Recognition of a Brachybacterium ESAT-6 protein by an antibody Fv

A lone tyrosine is the only aromatic residue in a helical site otherwise rich in threonines, glycines and acidic side chains. The site belongs to the target, the type VII secretion system (Wss) protein ESAT-6 from Brachybacterium. All structures and binding effects described here are computed, and none is measured.

Target sequence: MKKGMNPEAVEQMGTTAETSGEDVNTIYTTVQGRVTDFDWTGEDRDKYVSEFEGTLGGLVQDVVTQLGEFAERAKKNAQQQREASS

Starting Fv: VH: QVQLVQSGAEVKKPGASVKVSCKASGYHFILPSIHWVRQAPGQGLEWMGTIKTYNGKTNYAQKFQGRVSMTRDTSTSTVYMELSSLRYEDTAVYYCARGGKRISSDDPDRVSEYLDYWGQGTLVTVSS VL: QSVLTQPASVSGSPGQSITISCTGTSSDVVRYSYVSWYQQHPGKAPKLMIYEDNRRPSGVSSRFSGSKSGNTASLTISGLQAEDEADYYCFSSIGSGYYVFGGGTKLTVL

Structure prediction before any mutation:
């Protein structure tokens, strides 16, 4: 045990990563709602919405996806450590 | 333009299953959640459940627990709702709708969720 | 018996104001959760009219307003018009990622 993390701590890192991904997702959808639901005028709105969805949306999707994959790996590692110790 | 396009009408017999699709476009599919809502003829809207497209986790209304399954395919930006052991009272229009948690405008410690875009609906008829 | 109670129908004359109520049968539902409102014309999908109790999406007429007092949310339509004749639903969280619609209210414009 002194060379590796205990399974509960590894699982908690996974849960934290999952929760962080959900929080990032919530922040994105919050800004998306405000950008798309404001009563803007003219073609400037269309440009900002397009940039928000096209550029920032893609970056956020990548972060959320990577946090989800990390969370799943951490949970699998915790399960494997429990099985090896039993 | 955000769009949710659903599969076509279905006719099923009691005891069968139905799988309705909802293809999303015009936004990043995995970021907002998708809700399923049904409406029997002459009746009100009934919330069935939600799926977080990010990880596939679901919450189902208790009434449908054990009969409903919601899944997603991120490669085609599509959500599926499957309802099994169909009964005559399952005859309804089935809608998908885009949701997602949002931090409140008034209180940064609170979140809200509302259904801002809806699919066109899919009529499922259960008859002998 | 719905968790969210709405009157089955309301009516008004053109130019008048009407109010549709949505009351939680549990004291916690509407009081501590945000309410959204949806309009549905026959044969059409619902449309979001009000979110977060009192906010309007872009493209929704300022004749529509929302409010909340205690465990009752309200949708008010001023300057009533024929096209406002539709069914109206409230929607709210009942905790932990679960949601419910009210039973719906049919608005008739006389």
């Amino acid at each position: 045990m002194k060379k590796g993390m205990n399974p509960e701590a590894v699982e908690q890192m996974g849960t934290t990563a999952e929760t962080s991904g959900e929080d990032v997702n919530t922040i994105y959808t919050t800004v998306q709602g405000r950008v798309t639901d404001f009563d803007w005028t003219g073609e400037d709105r269309d440009k900002y919405v397009s940039e928000f969805e096209g550029t920032l949306g893609g970056l956020v999707q990548d972060v959320v996806t990577q946090l989800g994959e990390f969370a799943e790996r951490a949970k699998k590692n915790a399960q494997q450590q429990r099985e090896a110790s039993s | 333009q955000v769009q949710l396009v659903q599969s076509g009408a279905e006719v099923k017999k009691p005891g069968a299953s139905v799988k309705v699709s909802c293809k999303a476009s015009g936004y990043h599919f995995i970021l907002p959640s998708i809700h399923w809502v049904r409406q029997a003829p002459g009746q009100g809207l009934e919330w069935m459940g939600t799926i977080k497209t990010y990880n596939g986790k679901t919450n189902y209304a208790q009434k449908f627990q054990g009969r409903v399954s919601m899944t997603r395919d991120t490669s085609t930006s599509t959500v599926y709702m499957e309802l099994s052991s169909l009964r005559y009272e399952d005859t309804a229009v089935y809608y998908c709708a885009r949701g997602g948690k949002r931090i409140s405008s008034d209180d940064p410690d609170r979140v809200s969720e509302y259904l801002d875009y809806w699919g066109q609906g899919t009529l499922v008829t259960v008859s002998s | 018996q719905s968790v969210l109670t709405q009157p089955a129908s309301v009516s008004g004359s053109p130019g008048q104001s009407i109010t549709i109520s949505c009351t939680g049968t549990s004291s916690d539902v509407v009081r501590y959760s945000y309410v959204s409102w949806y309009q549905q014309h026959p044969g059409k999908a619902p449309k979001l009219m009000i979110y977060e109790d009192n906010r309007r999406p872009s493209g929704v007429s300022s004749r529509f307003s929302g409010s909340k007092s205690g465990n009752t949310a309200s949708l008010t339509i001023s300057g009533l018009q024929a096209e406002d004749e539709a069914d109206y639903y409230c929607f709210s969280s009942i905790g932990s990622g679960y949601y419910v619609f009210g039973g719906g209210t049919k608005l008739t414009v006389l």

Residues are numbered sequentially along each chain, without an antibody numbering scheme. At the outset, heavy-chain CDR-H1 lies against target N25, Y28 and Q61, CDR-H2 pairs lysines with target E18 and E22, and CDR-H3 runs along target T29, T30 and R34. Each mutant is made from and compared with the best design so far, called the working design.

(1) The first mutant combines heavy-chain H28L and K101S. H28, in CDR-H1, hydrogen-bonds to target Q61 and the backbone of target E53 and G58, while K101, in CDR-H3, bonds through its own backbone to target T29. The pair ranks worse, and no reliable complex is modelled. Leucine cannot make histidine's side-chain hydrogen bonds, a plausible cost, although K101S may contribute.

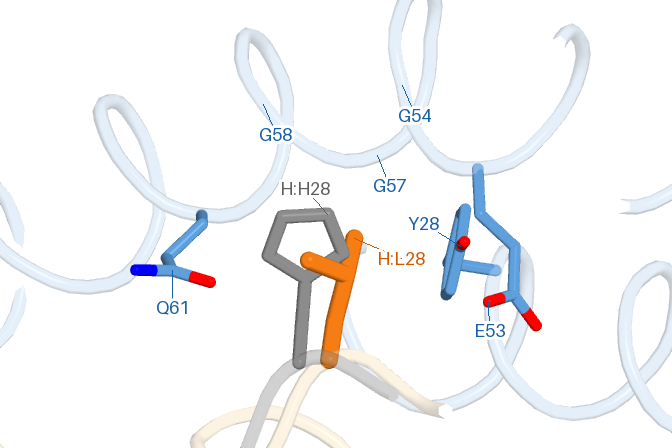
Heavy-chain H28L near target E53, G58 and Q61, with the old side chain gray, the new one orange and target residues blue. In every panel, a dashed line is a polar contact in that particular model; the text goes by what most predictions agree on, which may be fewer bonds.

(2) Heavy-chain H28R replaces the same histidine, alongside S105H in CDR-H3, where serine only grazes target R34. The result is a predicted gain, and this mutant becomes the working design. R28 hydrogen-bonds to the backbone of target E53 and G54 and rests on target G57, while H105 packs against target R34. Glycines leave a helix backbone accessible, which may suit a long hydrogen-bond donor, but either substitution could carry the gain.

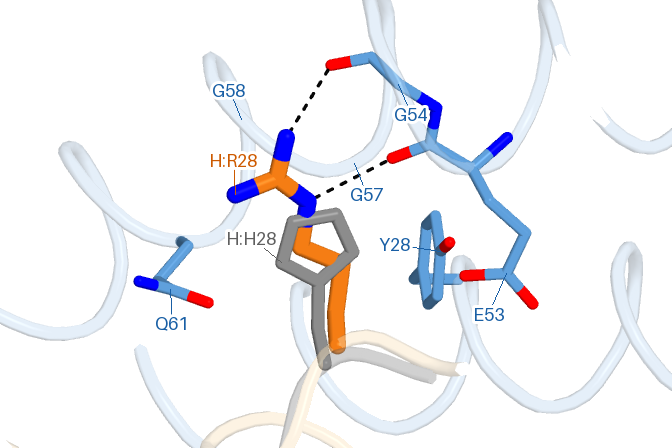
Heavy-chain H28R beside target E53, G54 and G57.

(3) Heavy-chain R28H exchanges that backbone-binding arginine for the original histidine, and H105P replaces the ring lying on target R34. Together they are predicted to be damaging. H28 recovers its earlier hydrogen bonds and P105 still touches target R34, but heavy-chain I103 shifts from target T30 to T26. Light-chain E52 gains a salt bridge to target R34, while light-chain R55 brings a like charge close to it. Proline may be reshaping CDR-H3 unfavorably.

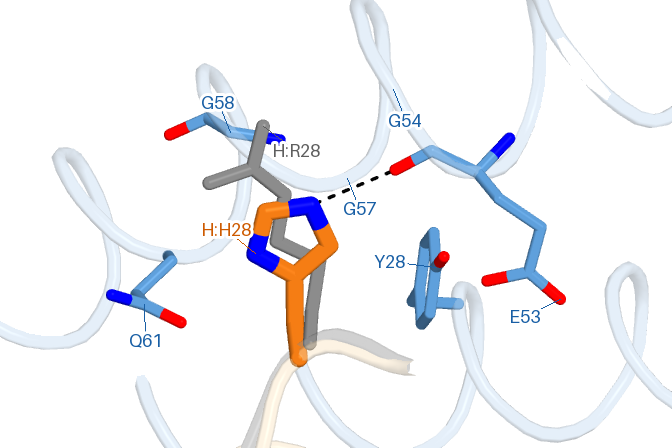
Heavy-chain R28H with target E53, G57, G58 and Q61.

(4) Heavy-chain I30V shortens a CDR-H1 side chain that packs on target Q61, and K101R alters the residue whose backbone bonds to target T29. This mutant is predicted to be tolerated, ranking about level, and is not adopted. Both contacts survive, and R101 adds packing on target T26. The conservative substitutions apparently preserve what matters.

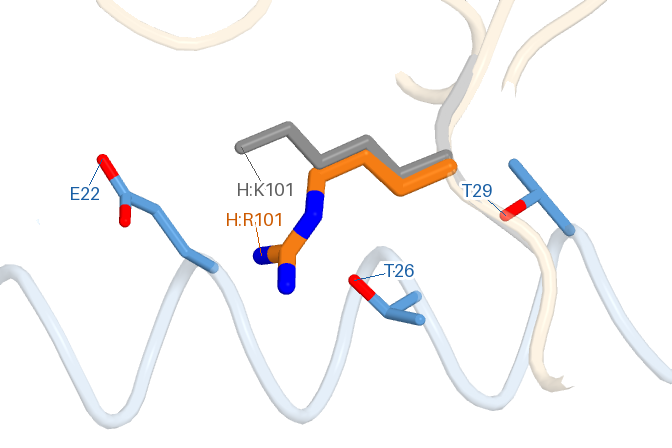
Heavy-chain K101R near target E22, T26 and T29.

(5) Heavy-chain I30V, at the target Q61 contact, now accompanies R28N, which replaces the arginine bonded to target E53 and G54. The ranking is essentially unchanged, and the working design stays. V30 keeps its contact, and N28 hydrogen-bonds to target E53, G57 and Q61, although heavy-chain Y54 stops packing on target E22. Hydrogen bonding thus seems more important than positive charge at heavy-chain position 28.

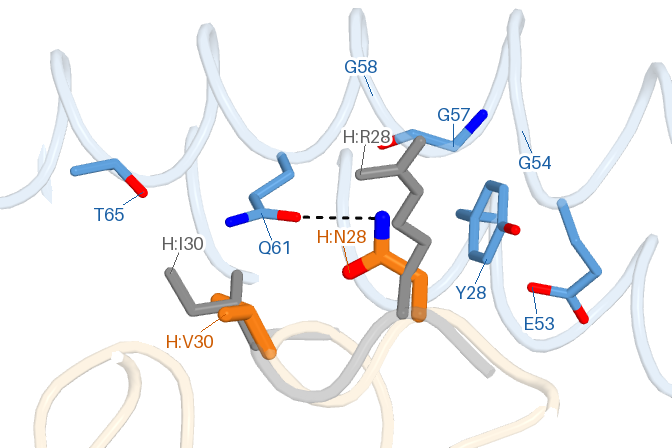
Heavy-chain R28N and I30V with target E53, G57 and Q61.

(6) Heavy-chain F29Y in CDR-H1 is paired with R98N at the base of CDR-H3. F29 has no lasting contact with the target, and R98 just brushes target Q32. A predicted loss follows, with the Fv's placement left uncertain. Direct contacts do not explain it, though these residues may support their loops.

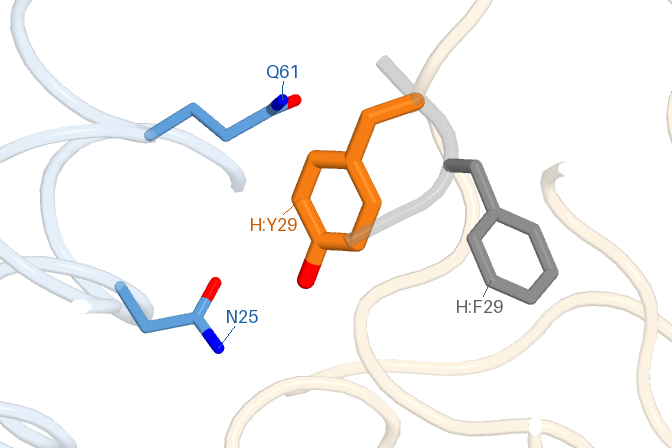
Heavy-chain F29Y, overlaid on the earlier design's pose, near target N25 and Q61.

(7) Heavy-chain I30L and P32R both alter CDR-H1, where isoleucine lies on target Q61 and proline on target T29. The combination is predicted to be advantageous and becomes the working design. L30 and R32 retain those contacts, and R32 adds a hydrogen bond to target Q32. The backbone bond to target T29 passes from heavy-chain K101 to L31. Arginine's reach to a polar partner is a likely benefit, though it is not separated from I30L.

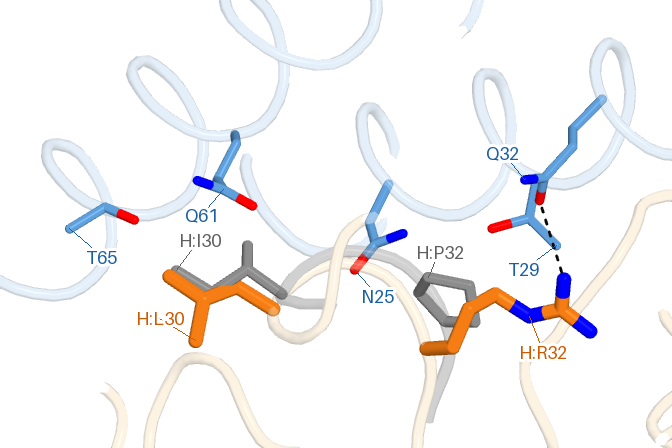
Heavy-chain I30L and P32R with target T29, Q32 and Q61.

(8) This mutant carries heavy-chain L31V and Y54R. L31 packs among target N25, Y28, V60, Q61 and V64, and its backbone bonds to target N25 and T29. Y54, in CDR-H2, lies on target E22 and V64 and hydrogen-bonds to the glutamate. The mutant ranks far worse and yields no dependable binding mode. Valine may be too short for the largely nonpolar patch, and arginine may be a poor replacement for the ring.

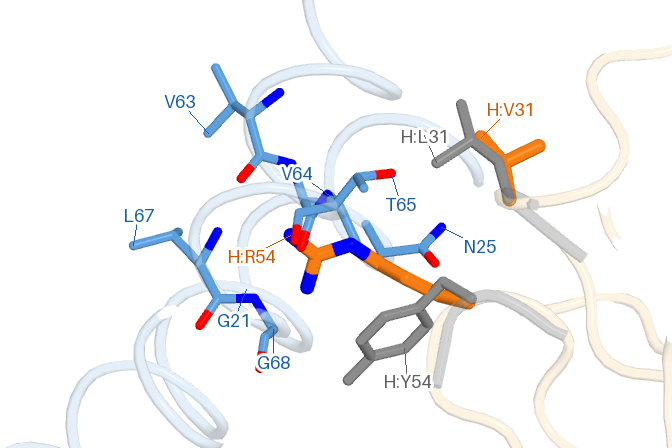
Heavy-chain L31V and Y54R, overlaid on the earlier design's pose, near target N25, V64 and G68.

(9) Heavy-chain L30I restores isoleucine at the target Q61 contact, while K101Y replaces a lysine that now only skims target T26 and T29. The prediction is a loss. I30 still packs on target Q61 and Y101 packs on target T26, so the contacts offer no clear cause.

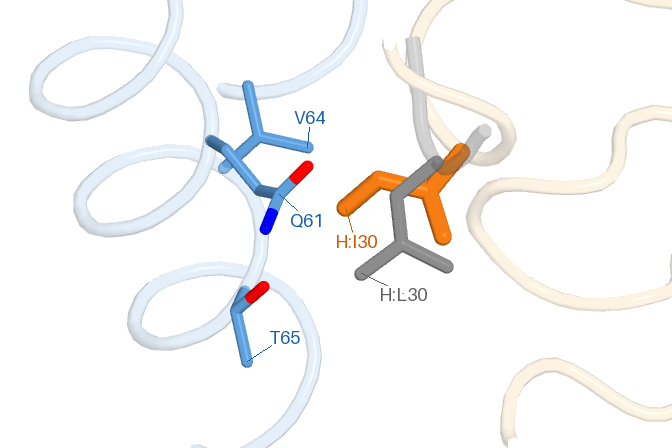
Heavy-chain L30I near target Q61, V64 and T65.

(10) Two CDR-H3 arginines change in heavy-chain R102P and R110S. R102 lies across target T29 and T30, whereas R110 has no persistent target contact. A large predicted loss results, and the complex cannot be modelled with confidence. Proline may distort the backbone beside heavy-chain I103, which hydrogen-bonds to the target, but an indirect role for R110 remains possible.

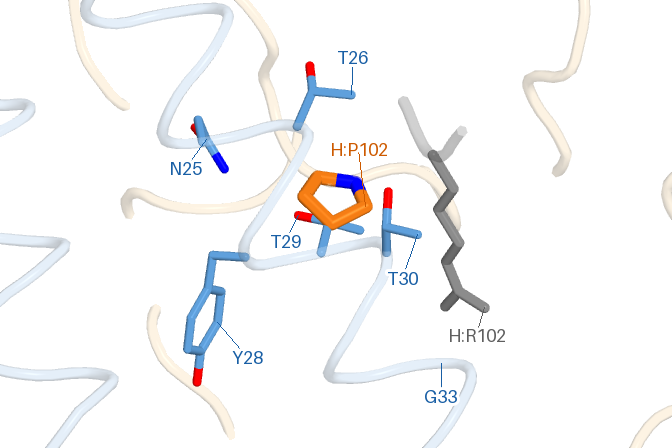
Heavy-chain R102P, overlaid on the earlier design's pose, near target T29, T30 and G33.

(11) Heavy-chain L31F puts a ring in place of the leucine packed against target Y28 and V60. It comes with S104N in CDR-H3, where the serine backbone bonds to target R34. The pair is predicted to be severely damaging, and no trustworthy arrangement emerges. Phenylalanine may be too bulky for the space leucine occupies.

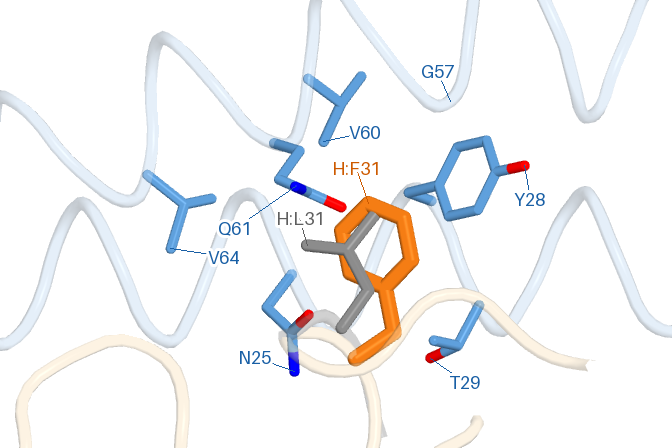
Heavy-chain L31F among target N25, Y28, V60 and V64.

(12) Heavy-chain S104N, at the backbone bond to target R34, is next combined with F29Y, whose phenylalanine now lightly touches target Q61. This mutant ranks worse. Y29 makes no lasting contact, and N104 only brushes target R34. Heavy-chain L31 trades packing on target N25 for G57, and heavy-chain Y54 loses its bond to target E22, suggesting a shift across the interface. A complex is still modelled, however, which points toward L31F as the larger problem in mutant 11.

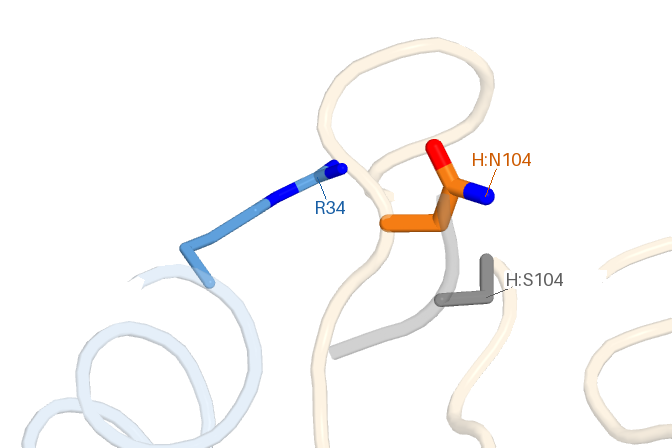
Heavy-chain S104N beside target R34.

(13) Heavy-chain L31I swaps the leucine on target Y28 and V60 for its isomer, and K101H replaces the lysine skimming target T26 and T29. The predicted loss is large, with no well-defined docking. Isoleucine, like valine, branches next to the backbone, so shape may matter as much as hydrophobicity, although K101H could share the blame.

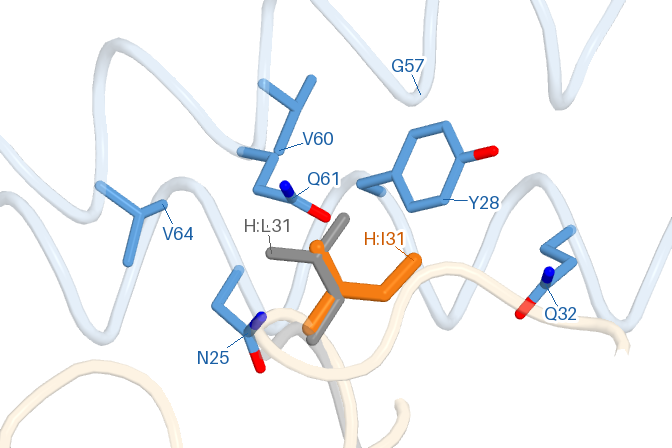
Heavy-chain L31I with target N25, Y28, V60 and Q61.

(14) Charges enter with heavy-chain L31R, at the patch around target Y28, and S104D, at the backbone bond to target R34. The mutant ranks far worse and lacks a convincing bound structure. Burying arginine against target Y28 and V60 is probably costly, and any attraction between aspartate and target R34 does not rescue the pair.

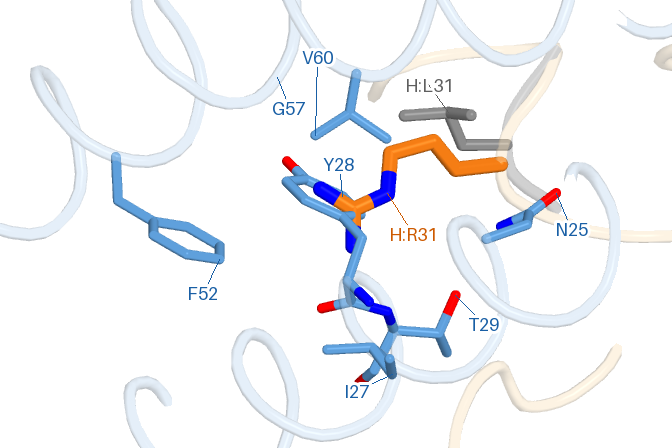
Heavy-chain L31R, overlaid on the earlier design's pose, near target N25, Y28 and V60.

(15) Heavy-chain Y54R replaces the tyrosine on target E22 and V64, this time with K101F at the faint contact with target T26 and T29. These substitutions are predicted to be strongly damaging, leaving the binding geometry unresolved. The similar K101Y allows a modelled complex in mutant 9, so suspicion falls on Y54R. Arginine could pair with the glutamate but may cover the valine less well.

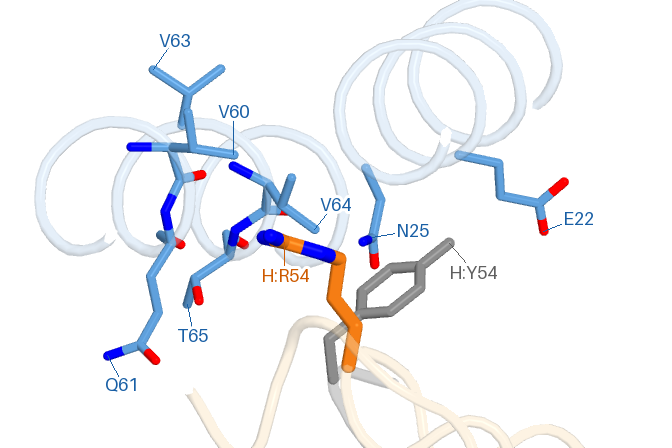
Heavy-chain Y54R, overlaid on the earlier design's pose, near target E22 and V64.

(16) Heavy-chain G100L and R102Y alter CDR-H3, where glycine scarcely reaches target T29 and arginine lies across target T29 and T30. The mutant ranks better and becomes the working design. L100 packs on target T29 and Y102 on target T30. Heavy-chain K101 regains the backbone bond to target T29 from L31, and heavy-chain V111 and K52 add packing on target T26 and E22, respectively. Heavy-chain R32 comes off target T29, and heavy-chain L31 off target V64. Threonines carry methyl groups, and covering them with nonpolar surface plausibly explains the pair's predicted gain.

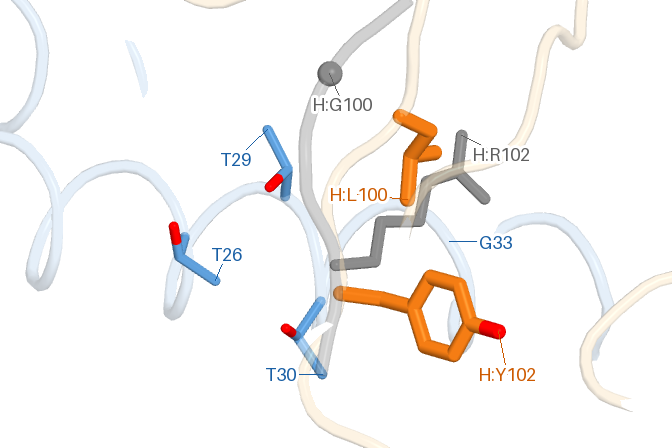
Heavy-chain G100L and R102Y with target T26, T29 and T30.

(17) Heavy-chain K101D reverses the charge at the backbone bond to target T29, and H105S removes a histidine that now both packs on and hydrogen-bonds to target R34. The outcome is a large predicted loss, without a credible complex. Serine at position 105 is compatible with the starting interface, so the aspartate is suspect, perhaps because the target is acidic.

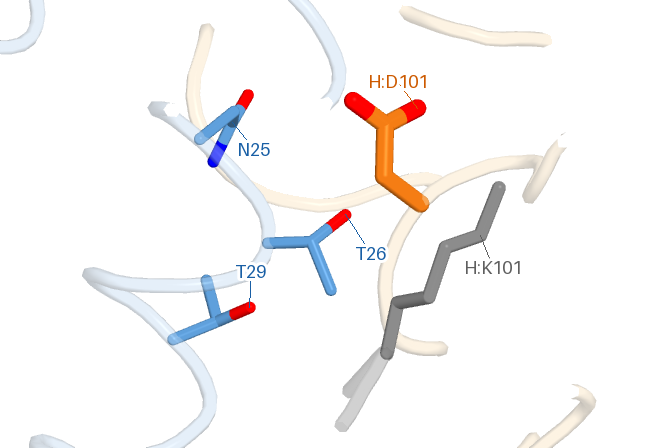
Heavy-chain K101D, overlaid on the earlier design's pose, near target N25, T26 and T29.

Mutant 16 is the best design overall. It carries heavy-chain H28R, I30L, P32R, G100L, R102Y and S105H, ranks far better than the start, and has a confidently predicted interface.

Final Fv: VH: QVQLVQSGAEVKKPGASVKVSCKASGYRFLLRSIHWVRQAPGQGLEWMGTIKTYNGKTNYAQKFQGRVSMTRDTSTSTVYMELSSLRYEDTAVYYCARGLKYISHDDPDRVSEYLDYWGQGTLVTVSS VL: QSVLTQPASVSGSPGQSITISCTGTSSDVVRYSYVSWYQQHPGKAPKLMIYEDNRRPSGVSSRFSGSKSGNTASLTISGLQAEDEADYYCFSSIGSGYYVFGGGTKLTVL

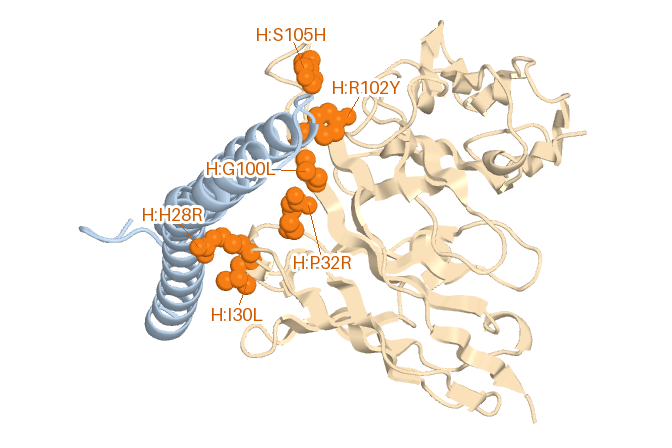
The final complex, with the target pale blue, the Fv pale orange and side chains that differ from the start as orange spheres.

For this target, the predictions favor a heavy-chain leucine at position 31 against target N25, Y28 and V60, flanked by an aliphatic residue at 30 on target Q61. Heavy-chain position 28 suits a hydrogen-bond donor for the backbone around target E53, and position 32 an arginine reaching target Q32. In CDR-H2, the favored design keeps Y54 on target E22 and V64, with K52 and K57 opposite target E22 and E18. In CDR-H3, it places leucine and tyrosine over target T29 and T30, histidine against target R34, and backbone hydrogen bonds along that helix. Light-chain Y51 and S58 complete the interface at target D37.

The predictions disfavor replacing heavy-chain L31, exchanging heavy-chain Y54 for arginine, putting proline at CDR-H3 positions 102 or 105, and giving up the basic side chain at heavy-chain position 101. Because every mutant carries two substitutions, each of these preferences remains an inference.